Side-chain substitutions in a minibinder against tRNA 2-thiouridine synthesizing protein A

A binder at this site had to cover exposed aliphatic and aromatic side chains while accommodating the charged groups among them, which are costly to remove from water. The target was tRNA 2-thiouridine synthesizing protein A from Micrococcales, and the binder was an 81-residue helical miniprotein. All structures and binding changes were computed, and none was checked by experiment.

Target sequence: MTVHIDGGDLGCARLLVLLRDRARELAPGTVVHLTTSDPVAPVDLPAWCRLTGHRYLGPVPDGPPPATYAVEVVAGARATDPERPWHLAAGGAADG

Starting binder: SELKEMELNLDRYRFILKEIKSFAKNGILSKEEKKLHKKYLKIVTKILRKLAKKMKKNKKFMKRVKKIMKLIKEVAKLLNQ

In silico complex, binder last:
């Protein structure tokens, strides 16, 4: 039910590409724990979730350092462009 | 490349700042959300200043930086109302 992504030192753009790719493979309701050193993740992740339709659950207090955040996979969420994580994918990404 | 990653971060900042601007204009931010977004403005300003020093001779990049700095000032005004 819980899946971990270690973002390590990856910049936010690369982390969100990993999240996008992983979320496509996961069942709705799966909670993804993202660990990252990015100091602005608590603003970035909720915004990305609003863009895509996934659900931001907030920080995981006892998660791996330096900080871990939880996102729930939502059915029918929208895919982002693989090269531009702050843009929705063009064309044919299915609803649902 | 390092330049490509910096440009993706400019996309990130522009997107998030436009969203914060919309929330601030509509008056729907909680006290906690205002505090978080003010911290975001501070962090991004610091990053953009470092990028501007590094990229000062790249006119196209600096044009984007200046637009985002203007947007930060607009958002700061709205958050401090």
């Amino acid at each position: 039910m819980t899946v971990h992504i270690d973002g390590g030192d990856l910049g936010c753009a690369r982390l969100l590409v990993l999240l996008r790719d992983r979320a496509r493979e996961l069942a709705p309701g799966t909670v993804v724990h993202l660990t990252t050193s990015d100091p602005v993740a608590p603003v970035d992740l909720p915004a990305w979730c609003r863009l895509t339709g996934h659900r931001y659950l907030g920080p995981v207090p006892d998660g791996p350092p330096p900080a871990t955040y939880a996102v729930e996979v939502v059915a029918g969420a929208r895919a982002t462009d693989p090269e531009r994580p702050w843009h929705l994918a063009a064309g044919g990404a299915a609803d649902g | 490349s390092e330049l490509k990653e910096m440009e993706l971060n400019l996309d990130r900042y522009r997107f998030i700042l436009k969203e914060i601007k919309s929330f601030a204009k509509n008056g729907i931010l909680s006290k906690e959300e205002k505090k978080l977004h003010k911290k975001y403005l501070k962090i991004v300003t610091k990053i953009l200043r470092k990028l501007a020093k590094k990229m000062k001779k790249n006119k196209k990049f600096m044009k984007r930086v200046k637009k985002i700095m203007k947007l930060i000032k607009e958002v700061a005004k709205l958050l401090n109302q």

Each round modified the working design, the best sequence up to that point, and was judged against it. Target residues are labelled as such, and all others belong to the binder.

Round 1. L8→M/F23→L, both in helix 1, was favored by the calculation and gave the new working design. M8 kept leucine's contact with target A13 and also reached target W86, while L23 lay against target R50 as phenylalanine had. D11 gained a hydrogen bond to target W86, although I16 left that residue and R12 lost its salt bridge to target D38. Methionine's longer reach may have helped, but neither substitution was tested alone.

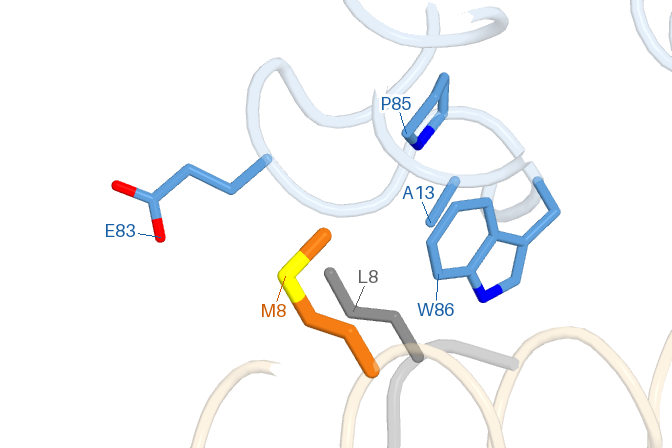
L8→M beside target A13, P85 and W86, with the old side chain gray, the new one orange and target residues blue. Each close-up shows one of several predicted models, with close polar atoms joined by dashes; the description keeps to bonds found in a majority of the models.

Round 2. With L36→D in helix 2, predicted binding was weaker. Leucine had covered target P42 and V43, whereas aspartate only grazed the valine. A short, charged side chain probably suited this nonpolar patch poorly, and L36 was retained.

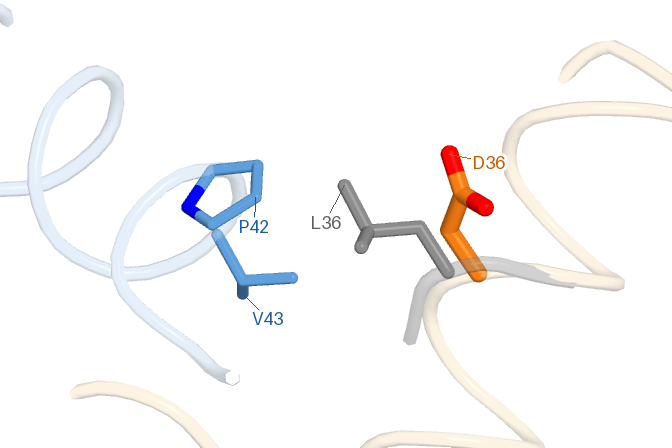
L36→D beside target P42 and V43.

Round 3. F15→M/I16→Q was strongly disfavored by the calculation and was discarded. In helix 1, F15 had rested on target W86 and I16 on target D44. The variant could not be placed reliably, so the loss of aromatic and branched hydrophobic surface was only a possible explanation.

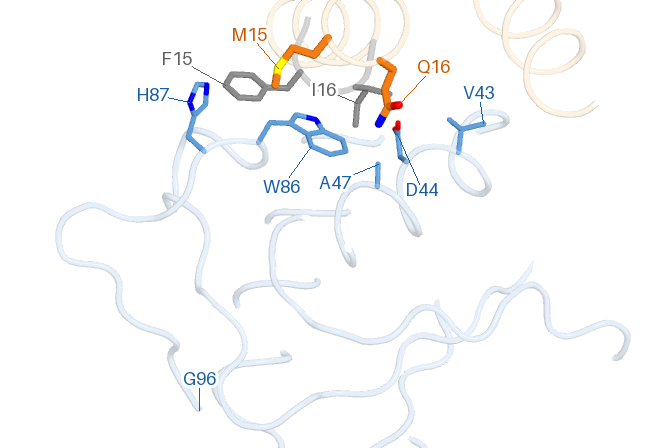
F15→M/I16→Q with target V43, D44, A47 and W86.

Round 4. Predicted affinity fell sharply with F15→D/L23→K/L36→H, and the working design stood. The original residues had met target W86, target R50 and the target P42/V43 patch, respectively. No dependable model of the new complex emerged. Making three hydrophobic contact residues polar at once plausibly removed too much packing.

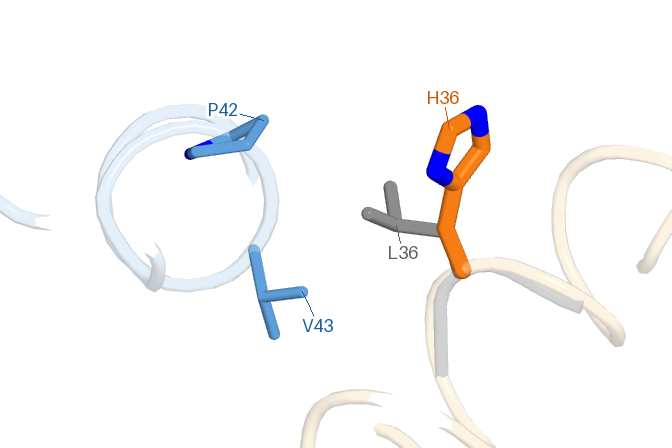
L36→H near target P42 and V43, with the variant superimposed on the earlier design's pose.

Round 5. D11→L/R12→Y/L36→M was predicted to destabilize the complex and was not kept. L11 still touched target W86 but could not reproduce aspartate's hydrogen bonds to target W86 and H87. Y12 reached target L16 and replaced the salt bridge to target D44 with simple contact. M36 lost leucine's hold on target P42 and V43. Any of these changes could have contributed.

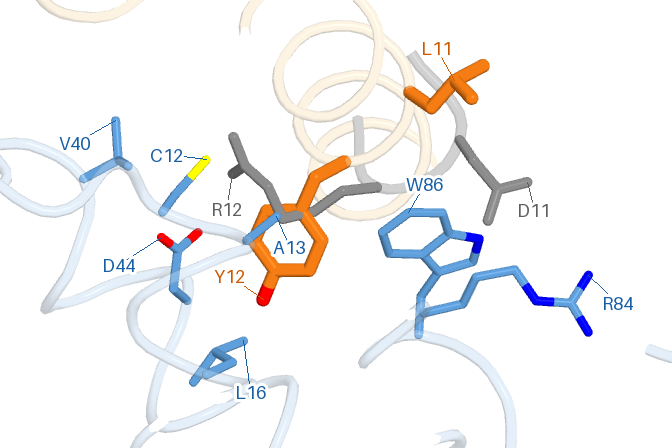
D11→L/R12→Y with target C12, A13, L16, D44 and W86.

Round 6. L23→I lowered predicted affinity, so leucine stayed. L23 had lain against target R50, which its isomer scarcely reached, perhaps because branching nearer the backbone redirected its bulk. Elsewhere, M8 moved from target W86 to target P85, and D11 lost its hydrogen bond to the tryptophan.

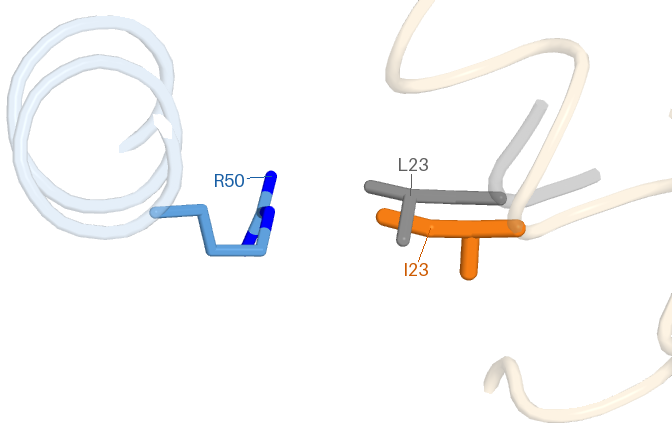
L23→I beside target R50.

Round 7. With I16→T/E19→D/H37→N, predicted binding was much stronger, and all three substitutions entered the working design. Where isoleucine had pressed a nonpolar group against target D44, T16 formed a hydrogen bond. The shorter D19 preserved the salt bridge to target R50 and, along with F15, gained contact with target A47. In helix 2, N37 largely gave up histidine's contact with target V43. Supplying the target carboxylate with a hydroxyl partner was a plausible benefit, though it was not isolated.

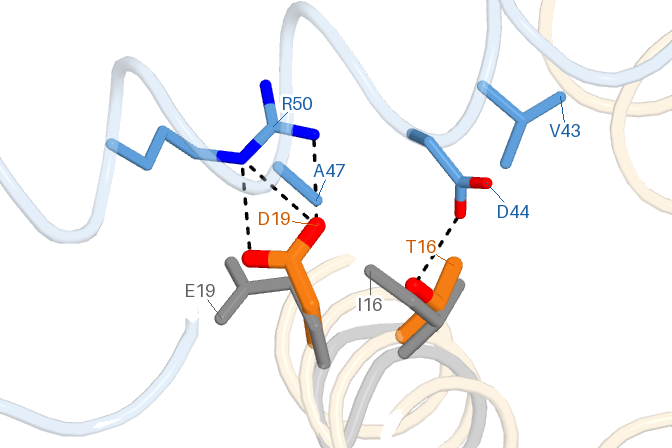
I16→T/E19→D with target V43, D44, A47 and R50.

Round 8. The calculation strongly disfavored M8→Y/L36→F, which was dropped. M8 had bridged target R14 and W86, whereas Y8 sat against target A13 and P85, and D11 lost its hydrogen bond to target W86. F36 met the same target residues as leucine, P42 and V43. The rearrangement pointed toward position 8, although a cost from the bulkier F36 could not be excluded.

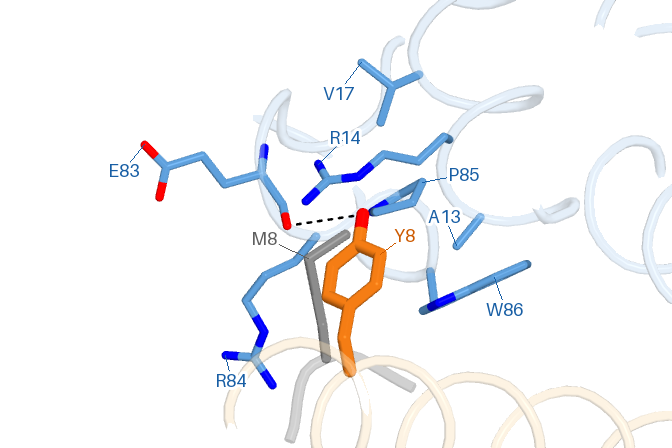
M8→Y among target A13, R14, P85 and W86.

Round 9. T16→Y/Y40→H was predicted to destabilize the complex severely and was set aside. Y16 lay against target V40 and V43 without threonine's hydrogen bond to target D44. In helix 2, H40 left target V40 and bonded to the backbone of target P39. Both D11 hydrogen bonds and the contact of L23 with target R50 disappeared, suggesting that the interface had shifted, possibly to accommodate the large ring at position 16.

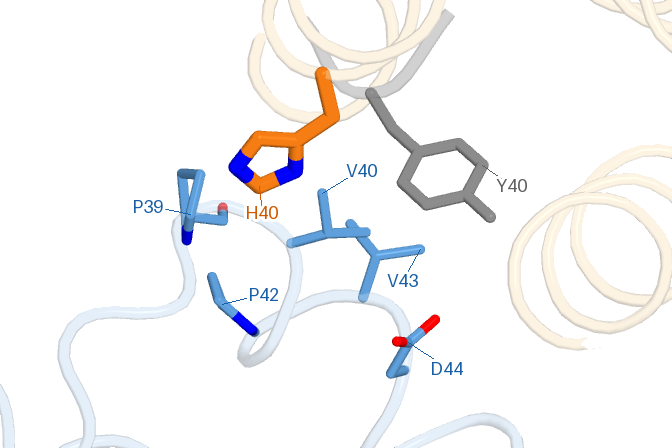
Y40→H with target P39, V40, P42 and V43.

Round 10. After M8→Q/D11→K, predicted binding was much weaker, and neither substitution was kept. Both new residues touched target W86, but Q8 lacked methionine's contact with target R14, and K11 lacked aspartate's hydrogen bonds. E5 also lost its salt bridge to target R14. Poorer engagement of that arginine and the charge reversal at position 11 were both possible causes.

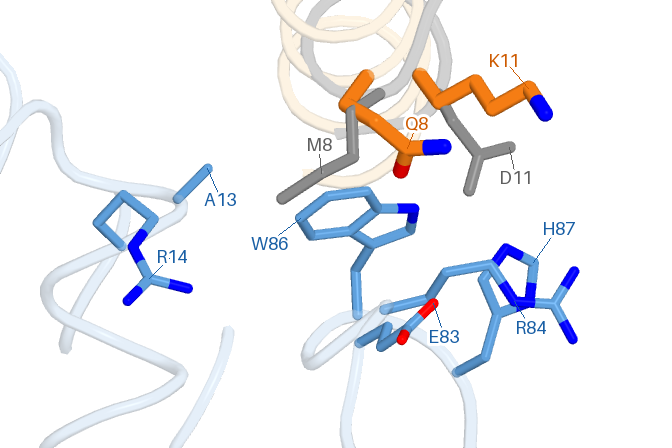
M8→Q/D11→K with target R14, W86 and H87.

Round 11. M8→N/F15→L caused a steep fall in predicted affinity, leaving the working design unchanged. N8 touched target P85 in place of target R14 and W86. L15 kept contact with target A47, L51 and W86 but missed target W48, which phenylalanine had reached. Both smaller side chains probably filled the space around the target's tryptophans less completely.

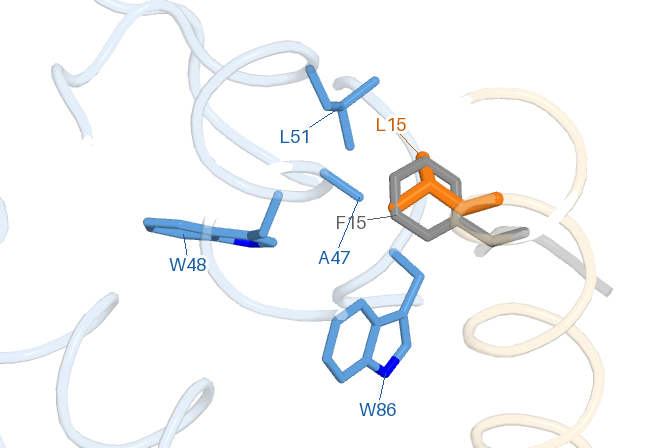
F15→L among target A47, W48, L51 and W86.

Round 12. R12→V in helix 1 raised predicted affinity sharply and was adopted. Valine kept arginine's contacts with target C12, A13 and W86 and added target L16, while N9 and Y13 gained contact with target C12. A compact hydrophobic residue apparently let the helix settle onto this nonpolar patch. The salt bridge to target D44 and both D11 hydrogen bonds were lost, so they were dispensable in this setting.

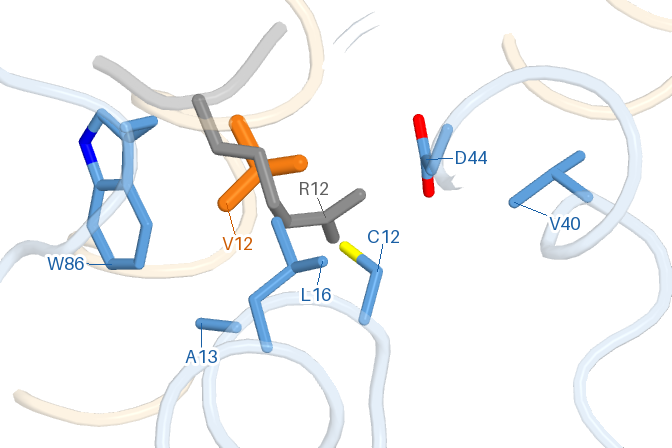
R12→V with target C12, A13, L16, D44 and W86.

Round 13. F15→M/T16→K/I43→V was heavily disfavored by the calculation and was not carried forward. F15 had nestled among target A47, W48, L51 and W86, T16 had bonded to target D44, and I43 in helix 2 had covered target P39 and V40. The variant's placement was too uncertain to show which interactions had suffered.

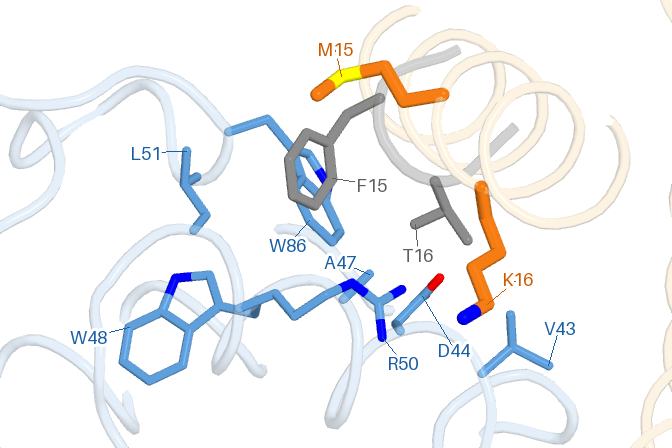
F15→M/T16→K with target D44, A47, W48, L51 and W86.

Round 14. With Y40→L, predicted binding was weaker, and tyrosine was retained. Leucine still met target V43 but exchanged target V40 for target P42. In addition, L36 lost contact with target V43, and I43 with target V40. The tyrosine ring probably helped seat helix 2 across both target valines.

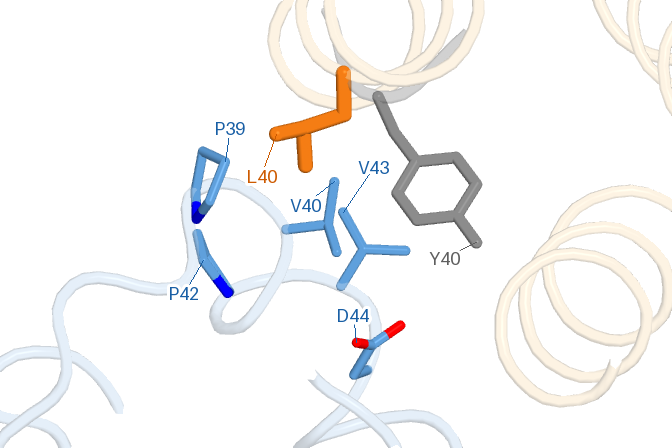
Y40→L with target P39, V40, P42 and V43.

Round 15. V12→M/M55→W/R64→M was predicted to destabilize the complex and was discarded. M12 kept valine's partners and extended to target D44. D11 regained its hydrogen bonds, but M8 lost target W86, which suggested crowding by the longer M12. Positions 55 and 64, in helices 2 and 3, made no persistent target contact before or after, so contacts could not explain any effect they had.

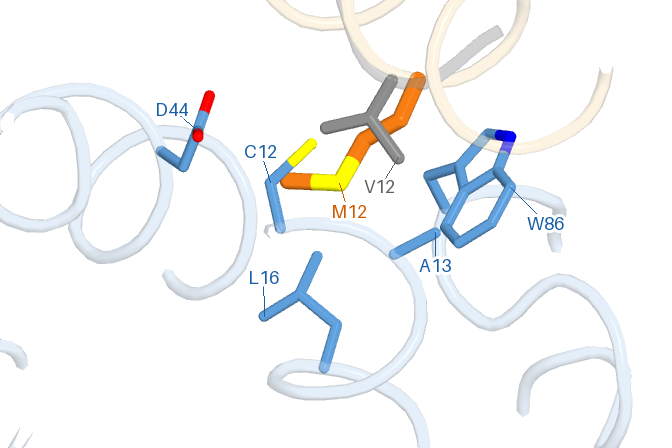
V12→M with target C12, A13, L16, D44 and W86.

Round 16. Predicted affinity fell with N9→E/V12→M/K50→R, which was not adopted. N9 had touched target C12 and hydrogen-bonded to the backbone of target A13, whereas E9 found no lasting partner. Position 50 in helix 2 had none in either form. M12 again reached target D44 as M8 left target W86, consistent with a size limit at position 12, although the loss of N9 may also have mattered.

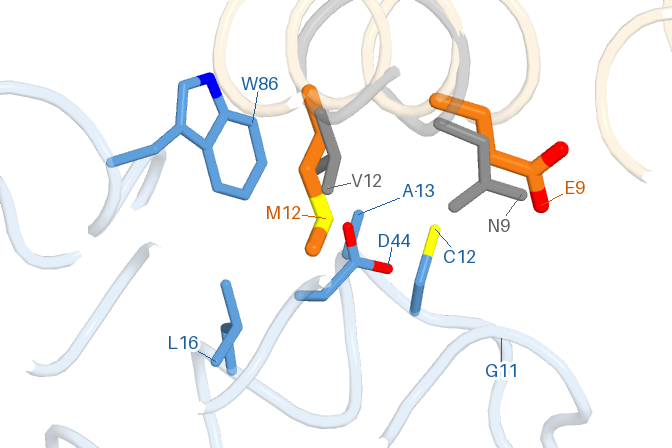
N9→E/V12→M with target C12, A13, L16, D44 and W86.

The best design came from round 12 and carried L8→M/R12→V/I16→T/E19→D/F23→L/H37→N. Its predicted binding was much stronger than that of the starting binder, and its interface was modelled with confidence.

Final binder: SELKEMEMNLDVYRFTLKDIKSLAKNGILSKEEKKLNKKYLKIVTKILRKLAKKMKKNKKFMKRVKKIMKLIKEVAKLLNQ

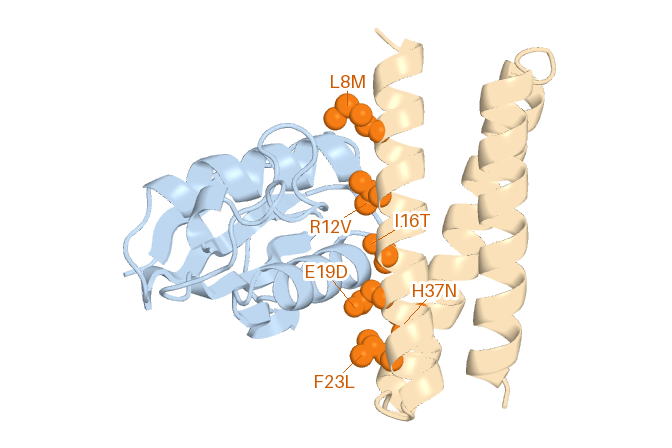
The final complex, with the target pale blue, the binder pale orange and side chains that differ from the start as orange spheres.

Overall, the predictions favored a largely hydrophobic face on helix 1: flexible M8 against target A13 and W86, compact V12 against target C12, A13, L16 and W86, and aromatic F15 among target A47, W48, L51 and W86. Polar residues with specific partners surrounded it, pairing E5 with target R14, N9 with the backbone of target A13, T16 with target D44, and D19 with target R50, against which L23 also lay. On helix 2, the favored arrangement spread L36, Y40 and I43 over the target's proline and valine surface at P39, V40, P42 and V43.

Single substitutions indicated that the predictions disfavored arginine at binder position 12, isoleucine at 23, aspartate at 36 and leucine at 40. Less directly, combined substitutions argued against polar or aromatic residues at 8, loss of the ring at 15, and large side chains at 12 or 16. Around position 12, close nonpolar fit appeared to matter more to predicted binding than preserving a salt bridge or nearby hydrogen bonds.